The surface this binder covers is a largely hydrophobic stretch of helix, together with neighboring strands that carry several charged side chains. It belongs to the chromosome partitioning protein ParB from Phycisphaerae bacterium, and the binder is a helical miniprotein of 71 residues. All structures and binding outcomes here come from computer prediction rather than measurement.

Target sequence: MAIARKFGELVYKWHVPGLLAAAEGLPVRETSTARFNLDVDAWFGEACSPTIANVVGHMRRIQAADLQCPILLSAEGHVFDGLHRLARCRLEGIETIAYQQFQTNPEPFEIISFEDFRKAKPLIAATLAWMEEHLL

Starting binder: MSKKFQKLLKKFYKELKKFYKRYVKKGGKPYTKKFIEDLKKENPELMKELEKEFGDSAVEIIFLALELIER

Structure prediction before any mutation:
Amino acid sequence: MAIARKFGELVYKWHVPGLLAAAEGLPVRETSTARFNLDVDAWFGEACSPTIANVVGHMRRIQAADLQCPILLSAEGHVFDGLHRLARCRLEGIETIAYQQFQTNPEPFEIISFEDFRKAKPLIAATLAWMEEHLL
Amino acid sequence: MSKKFQKLLKKFYKELKKFYKRYVKKGGKPYTKKFIEDLKKENPELMKELEKEFGDSAVEIIFLALELIER
């Protein structure tokens, strides 16, 4: 899974397994869940509409989120990994969460225009679905 | 999805899996720019085919395939 962050007309992309590997050995700390703004457009957009089925899928991931697994923050405090864990905390009224944070962000694997990012999403999704169905 | 494209994906997955296993065995870190550079040196023709089909998204496709390989 990739995480994308838009800066002006550019999109920086990191691969979450790579971020998790780079985070090994970072100290685990606790912070207030209230610091995180969850009033954001995540998971949905032109490539993934908030259909009933897609919303149910994210609800299952929220309910199954492992709160013992630290969330991962960028140097700036942005959430690299753990939005479903944070959503679960909000749903259940949980006030603290474990986290790790980079002092310096790892290099993104790609920086592309927002236009090219938007065009690529349907092809990437279709390719992954086909590979999961036919190559495992 | 065309049959030609499906054949590319099969070839890609098989070759990526072989390279990945050698790379990790030697202590390399797969989700990195260096992995992509080393893959390109090992199999430049595969990288050209991926770039033709996926453009700037070729690297993301590679990393997604690595996730499948690790399952």

Each trial alters the best design so far and is compared with it.

What does L64N do to the binder's predicted affinity? It raises it. In the binder's fourth helix, leucine lies against the target's L128. Asparagine keeps that contact and adds a hydrogen bond to the backbone of the target's M1, so a small polar group seems to suit this spot. L64N is carried forward.

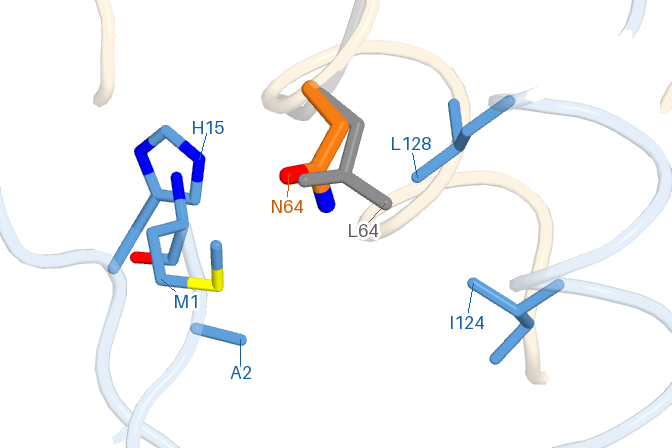
L64N near target M1 and L128, with the old side chain gray, the new one orange and target residues blue. Here and below, any dashes link polar atoms that lie close in one sampled model; only those that persist from model to model count as bonds in the text.

Is the target predicted to be held more firmly with N64I? No, less firmly. Isoleucine still touches the target's L128, but its side chain cannot hydrogen bond to the M1 backbone. A salt bridge appearing between binder K33 and target E107 evidently does not compensate. N64 stays.

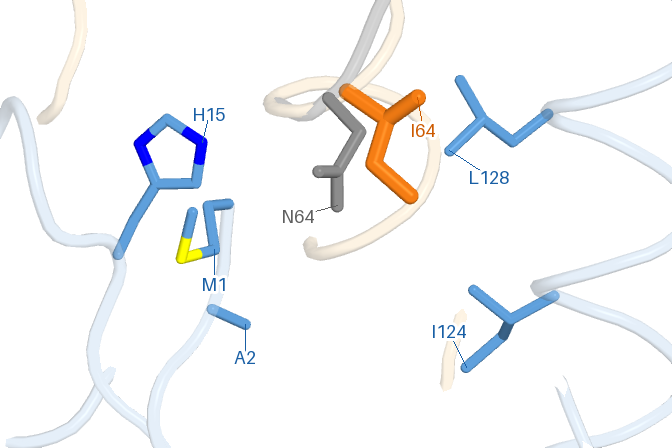
N64I with target M1 and L128.

What is the expected outcome of D56E and E60Q together? Binding is likely much impaired. Binder D56, in a loop, sits near the like-charged target E110, and glutamate keeps that charge. E60, in the fourth helix, contacts the target's A2, F109 and I124 and forms a salt bridge with K13, which neutral glutamine cannot do. That loss may matter, but the variant has no reliable placement and the replacements cannot be judged separately. Neither is kept.

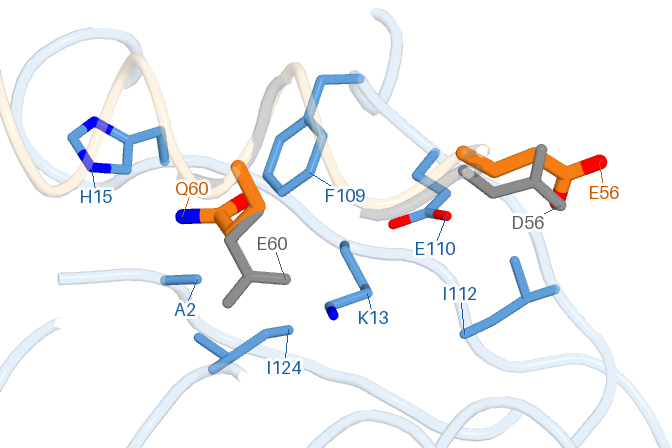
D56E and E60Q laid onto the earlier pose, with target K13, F109 and E110.

Suppose K10R and Y13F are introduced: what happens to predicted binding? It decreases. Both sit in the binder's first helix. Arginine keeps lysine's contact with the target's W130 and also reaches L135, while phenylalanine meets M131, L135 and L136 just as tyrosine does. These contacts do not explain the decline, and the pair is dropped.

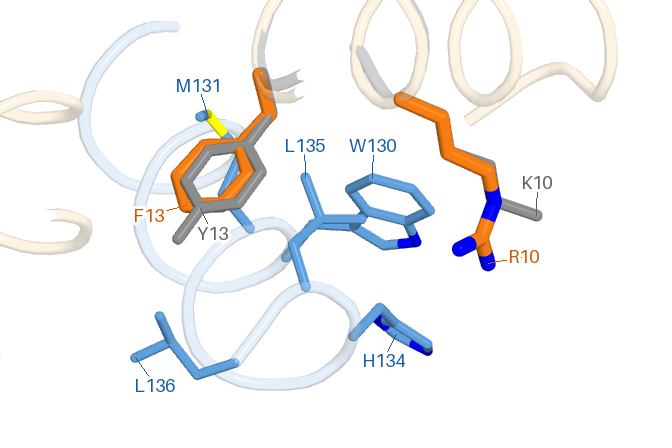
K10R and Y13F with target W130, M131, L135 and L136.

How does R71V affect modelled affinity? It lowers it. R71, the binder's last residue, forms a salt bridge with the target's E132. Valine is short and uncharged, so it cannot supply that pairing, and the binder's position becomes uncertain. Arginine remains.

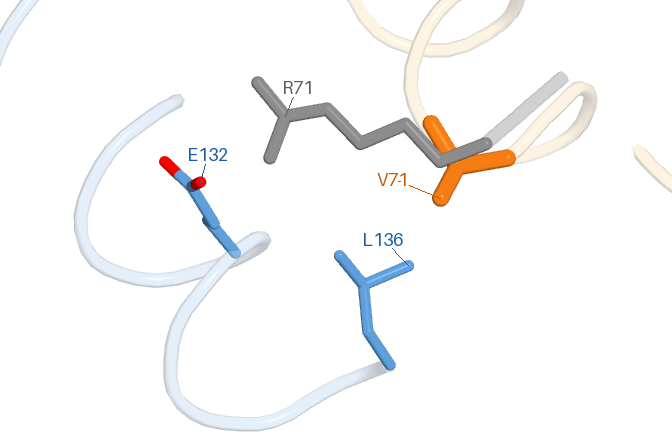
R71V with target E132 and L136.

Does R71Q give a firmer predicted hold? No, a far weaker one, again without a dependable model of the complex. Glutamine is longer than valine and can hydrogen bond, yet it too is uncharged. Together these trials suggest that the target's E132 needs a positive partner, so R71 stays.

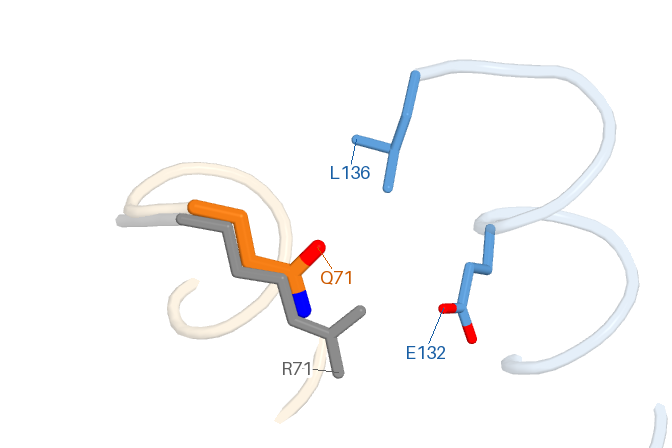
R71Q with target E132 and L136.

What outcome is expected from Y31H with D56Y? Binding is likely greatly improved. Both are binder loop positions. Histidine keeps the old tyrosine's contacts with the target's H15 and P17 and adds a hydrogen bond to H15, while binder E67 loses its own bond to that residue. At 56, tyrosine removes a negative charge near the target's E110, rests against E110, I112 and D116, and hydrogen bonds to the D116 backbone. Relieved repulsion and added packing are plausible causes, though neither replacement can claim the gain alone. Both are carried forward.

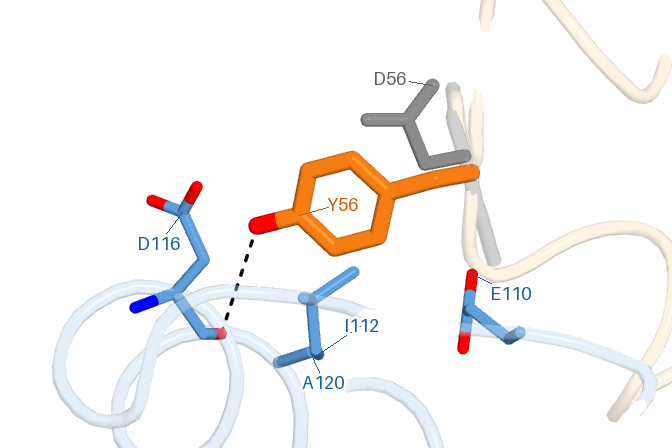
D56Y with target E110, I112 and D116.

If E53M and N64K go in together, what happens to computed binding? It falls sharply. Position 53, in the binder's third helix, only grazes the target's L123 with either side chain. Lysine at 64 gives up the hydrogen bond to the target's M1, instead touching L128 and M131 and forming a salt bridge with E132. Meanwhile binder L9, F12 and Y13 all lose contact with M131. The long lysine may disturb the first helix's seating, but E53M could also be responsible. Both are discarded.

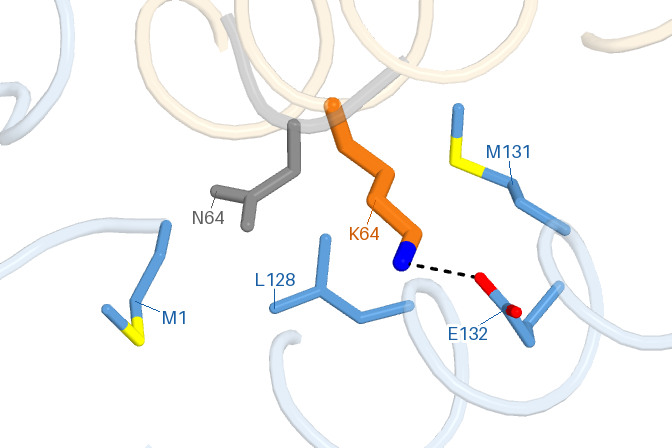
N64K with target M1, L128, M131 and E132.

What does F54W do to predicted affinity? It reduces it. This ring in the binder's third helix lies on the target's L123 and T127. Tryptophan keeps those contacts and adds a hydrogen bond to T127, but binder I61 parts from the target's L128. The bigger ring may fit less comfortably despite its extra bond. F54 is retained.

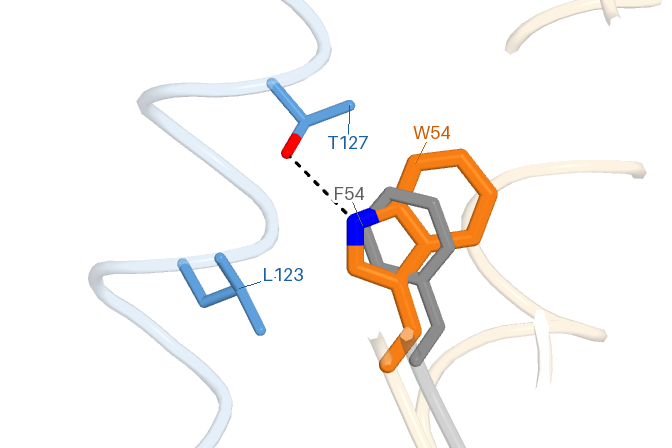
F54W with target L123 and T127.

Would L9E be expected to hold the target more firmly? No, much less firmly, and no trustworthy arrangement emerges. From the binder's first helix, L9 nestles against the target's T127, W130 and M131. Glutamate would put a charge into this mostly nonpolar patch, where shedding water is probably costly. Leucine stays.

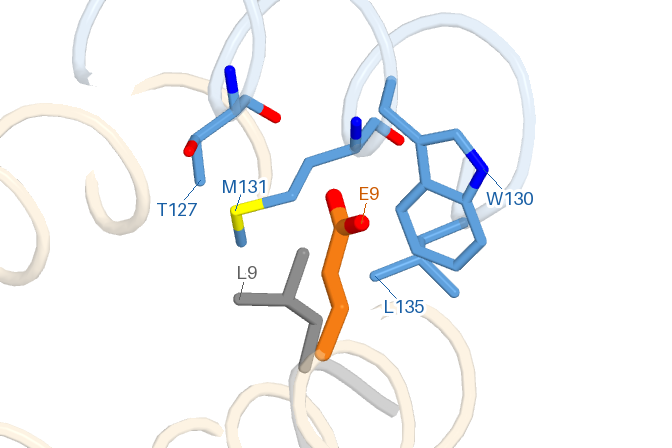
L9E laid onto the earlier pose, with target T127, W130 and M131.

What is the forecast for Y56N combined with F63I? Binding is likely severely impaired, with the binder's placement unresolved. Binder Y56 covers the target's E110, I112 and D116, and F63, in the fourth helix, lies against H15 and F109. Each replacement trades a broad ring for a smaller side chain, probably reducing coverage, though their shares of the loss are unknown. Both rings remain.

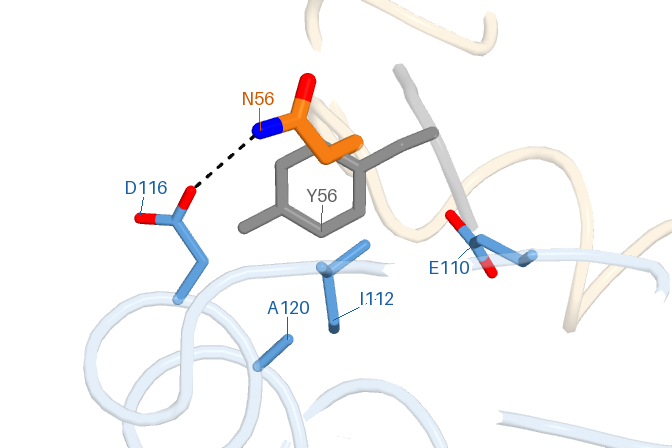
Y56N with target E110, I112 and D116.

With F12V in place, what happens to predicted binding? It drops steeply. F12, in the binder's first helix, touches the target's M131, whereas the valine variant cannot be positioned with confidence. Valine is much smaller and less suited to helices, so it may weaken the binder's own structure as well as that contact. It is not adopted.

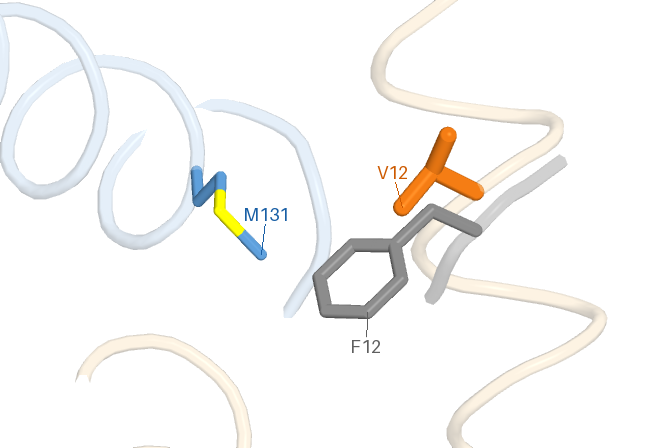
F12V laid onto the earlier pose, with target M131.

How does E53L change the computed affinity? It lowers it greatly, leaving no convincing bound arrangement. Binder E53 merely brushes the target's L123, so direct contacts do not explain this. Both hydrophobic substitutes here, methionine and leucine, appear in much poorer variants, perhaps because glutamate supports the binder's fold or keeps its surface polar. E53 stays.

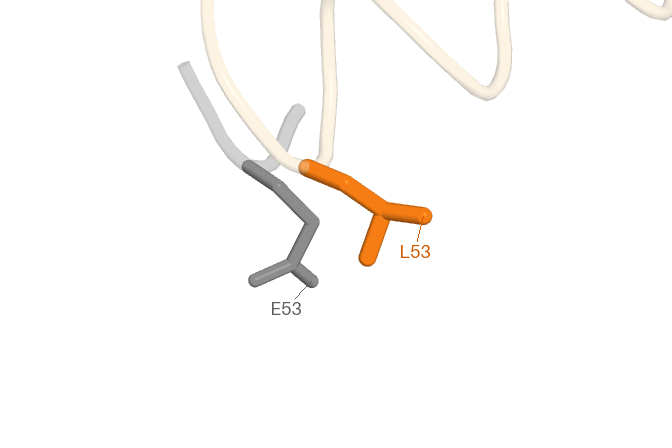
E53L laid onto the earlier pose, with no target residue near enough to draw.

Is the modelled hold any firmer with N64D? No, it is about as firm. Aspartate is nearly the same shape as asparagine and preserves both the hydrogen bond to the target's M1 backbone and the contact with L128, although binder I61 loses touch with L128. Small size and polarity seem to count for more here than charge. With no clear gain, N64 is kept.

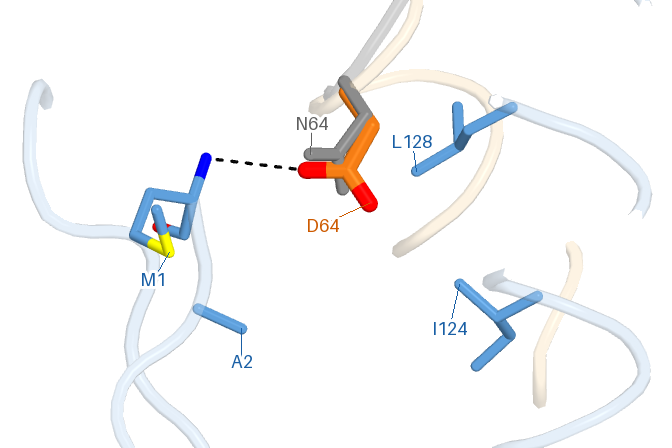
N64D with target M1 and L128.

What is the expected result of F63Y? Binding is likely improved. Tyrosine sits against the target's H15 and F109, as phenylalanine does. Its hydroxyl may suit the polar surroundings of the histidine, but no new hydrogen bond appears, so the contacts leave the gain unexplained. F63Y joins the best design so far.

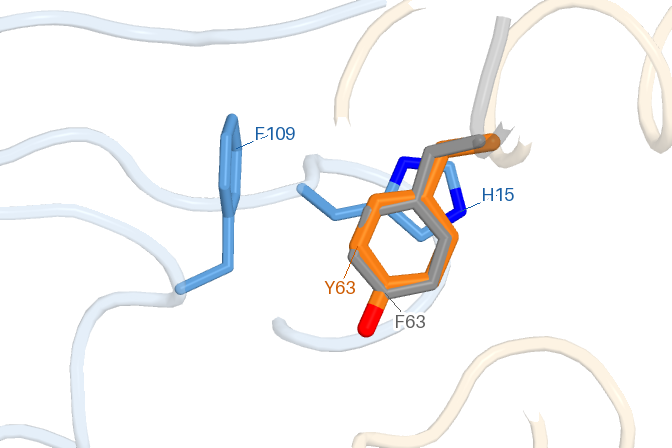
F63Y with target H15 and F109.

Suppose K29N and F54Y are made together: how does predicted binding respond? It decreases. In a binder loop, K29 has no lasting contact with the target, and asparagine only skims its A21. Tyrosine at 54 keeps the target's L123 and T127 and hydrogen bonds to T127, but loses I124, while binder I61 leaves L128. The resemblance to F54W suggests that a larger, more polar ring fits poorly, though K29N may contribute. Neither is retained.

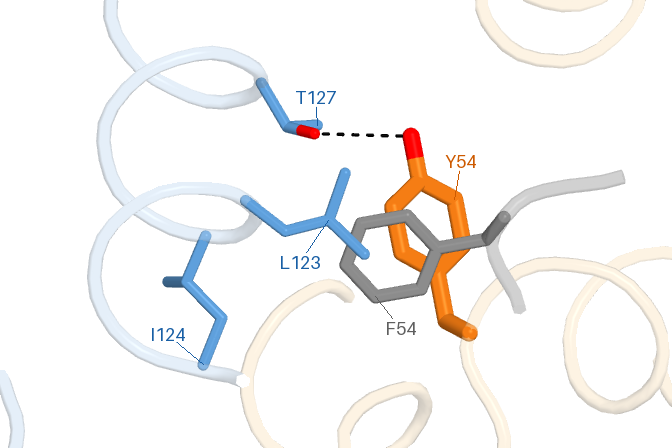
F54Y with target L123, I124 and T127.

What does S57G do to expected affinity? It cuts it severely, and the binding geometry is left in doubt. Binder S57 makes only glancing contact with the target's E110, too little to explain the result. Glycine may loosen the loop that positions Y56 and leads into the fourth helix. Serine remains.

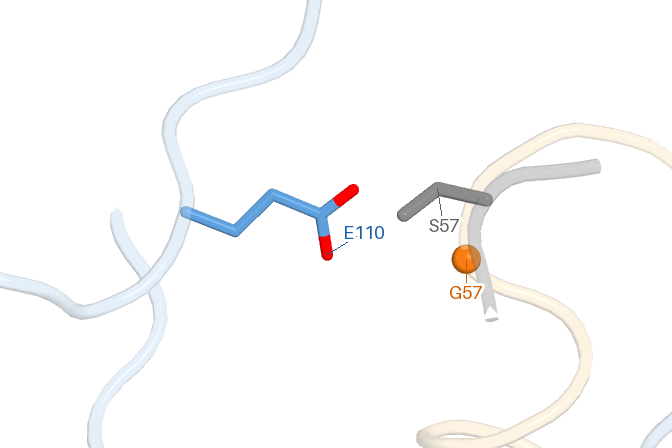
S57G with target E110.

Does F12L leave the target more firmly bound in the prediction? No, less firmly. In this design, neither side chain at binder position 12 touches the target consistently, yet with leucine, binder I61 loses its contact with the target's L128. The effect is probably indirect. Leucine's smaller penalty than valine's, though in a slightly different design, fits a need for bulk to support the binder's helices. F12 stays.

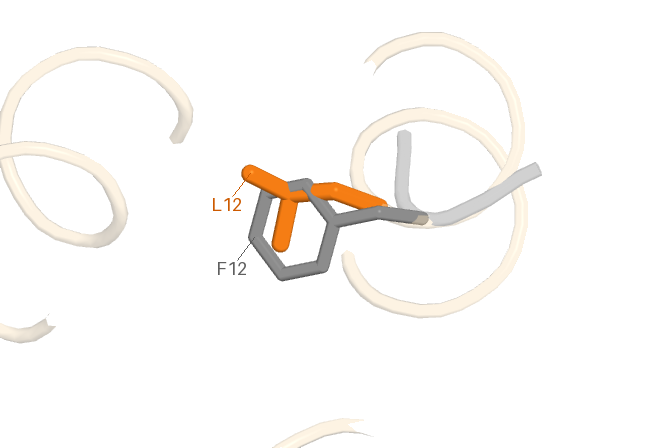
F12L, with no target residue near enough to draw.

The best design overall carries Y31H, D56Y, F63Y and L64N. It is predicted to bind far better than the starting binder, with a confidently modelled interface.

Final binder: MSKKFQKLLKKFYKELKKFYKRYVKKGGKPHTKKFIEDLKKENPELMKELEKEFGYSAVEIIYNALELIER

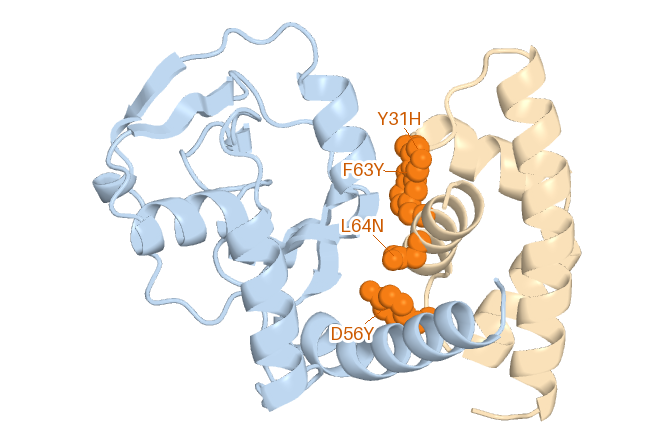
The final complex, with the target pale blue, the binder pale orange and side chains that differ from the start as orange spheres.

So what does this target want from a binder? The predictions favor nonpolar side chains along its helix from L123 to M131, supplied by binder L9, F54 and I61, with L68 reaching M131 and L136. They favor tyrosine at binder position 63 against the target's H15 and F109, and, as a pair, histidine at 31 beside H15 and tyrosine at 56 beside E110. Position 64 does best with a small polar residue, asparagine or aspartate. Its hydrogen bond to the target's M1 is not a fixture, however: in the final model, binder E67 bonds to that backbone instead. Around the hydrophobic contacts, the predictions favor positive R71 opposite the target's E132 and, less certainly, negative E60 opposite its K13.

They disfavor a charge at binder position 9, a neutral residue at 71 and a larger ring at 54, even one that adds a hydrogen bond. They also favor keeping binder F12, E53 and S57, which touch the target little but may hold the binder in the shape this surface needs.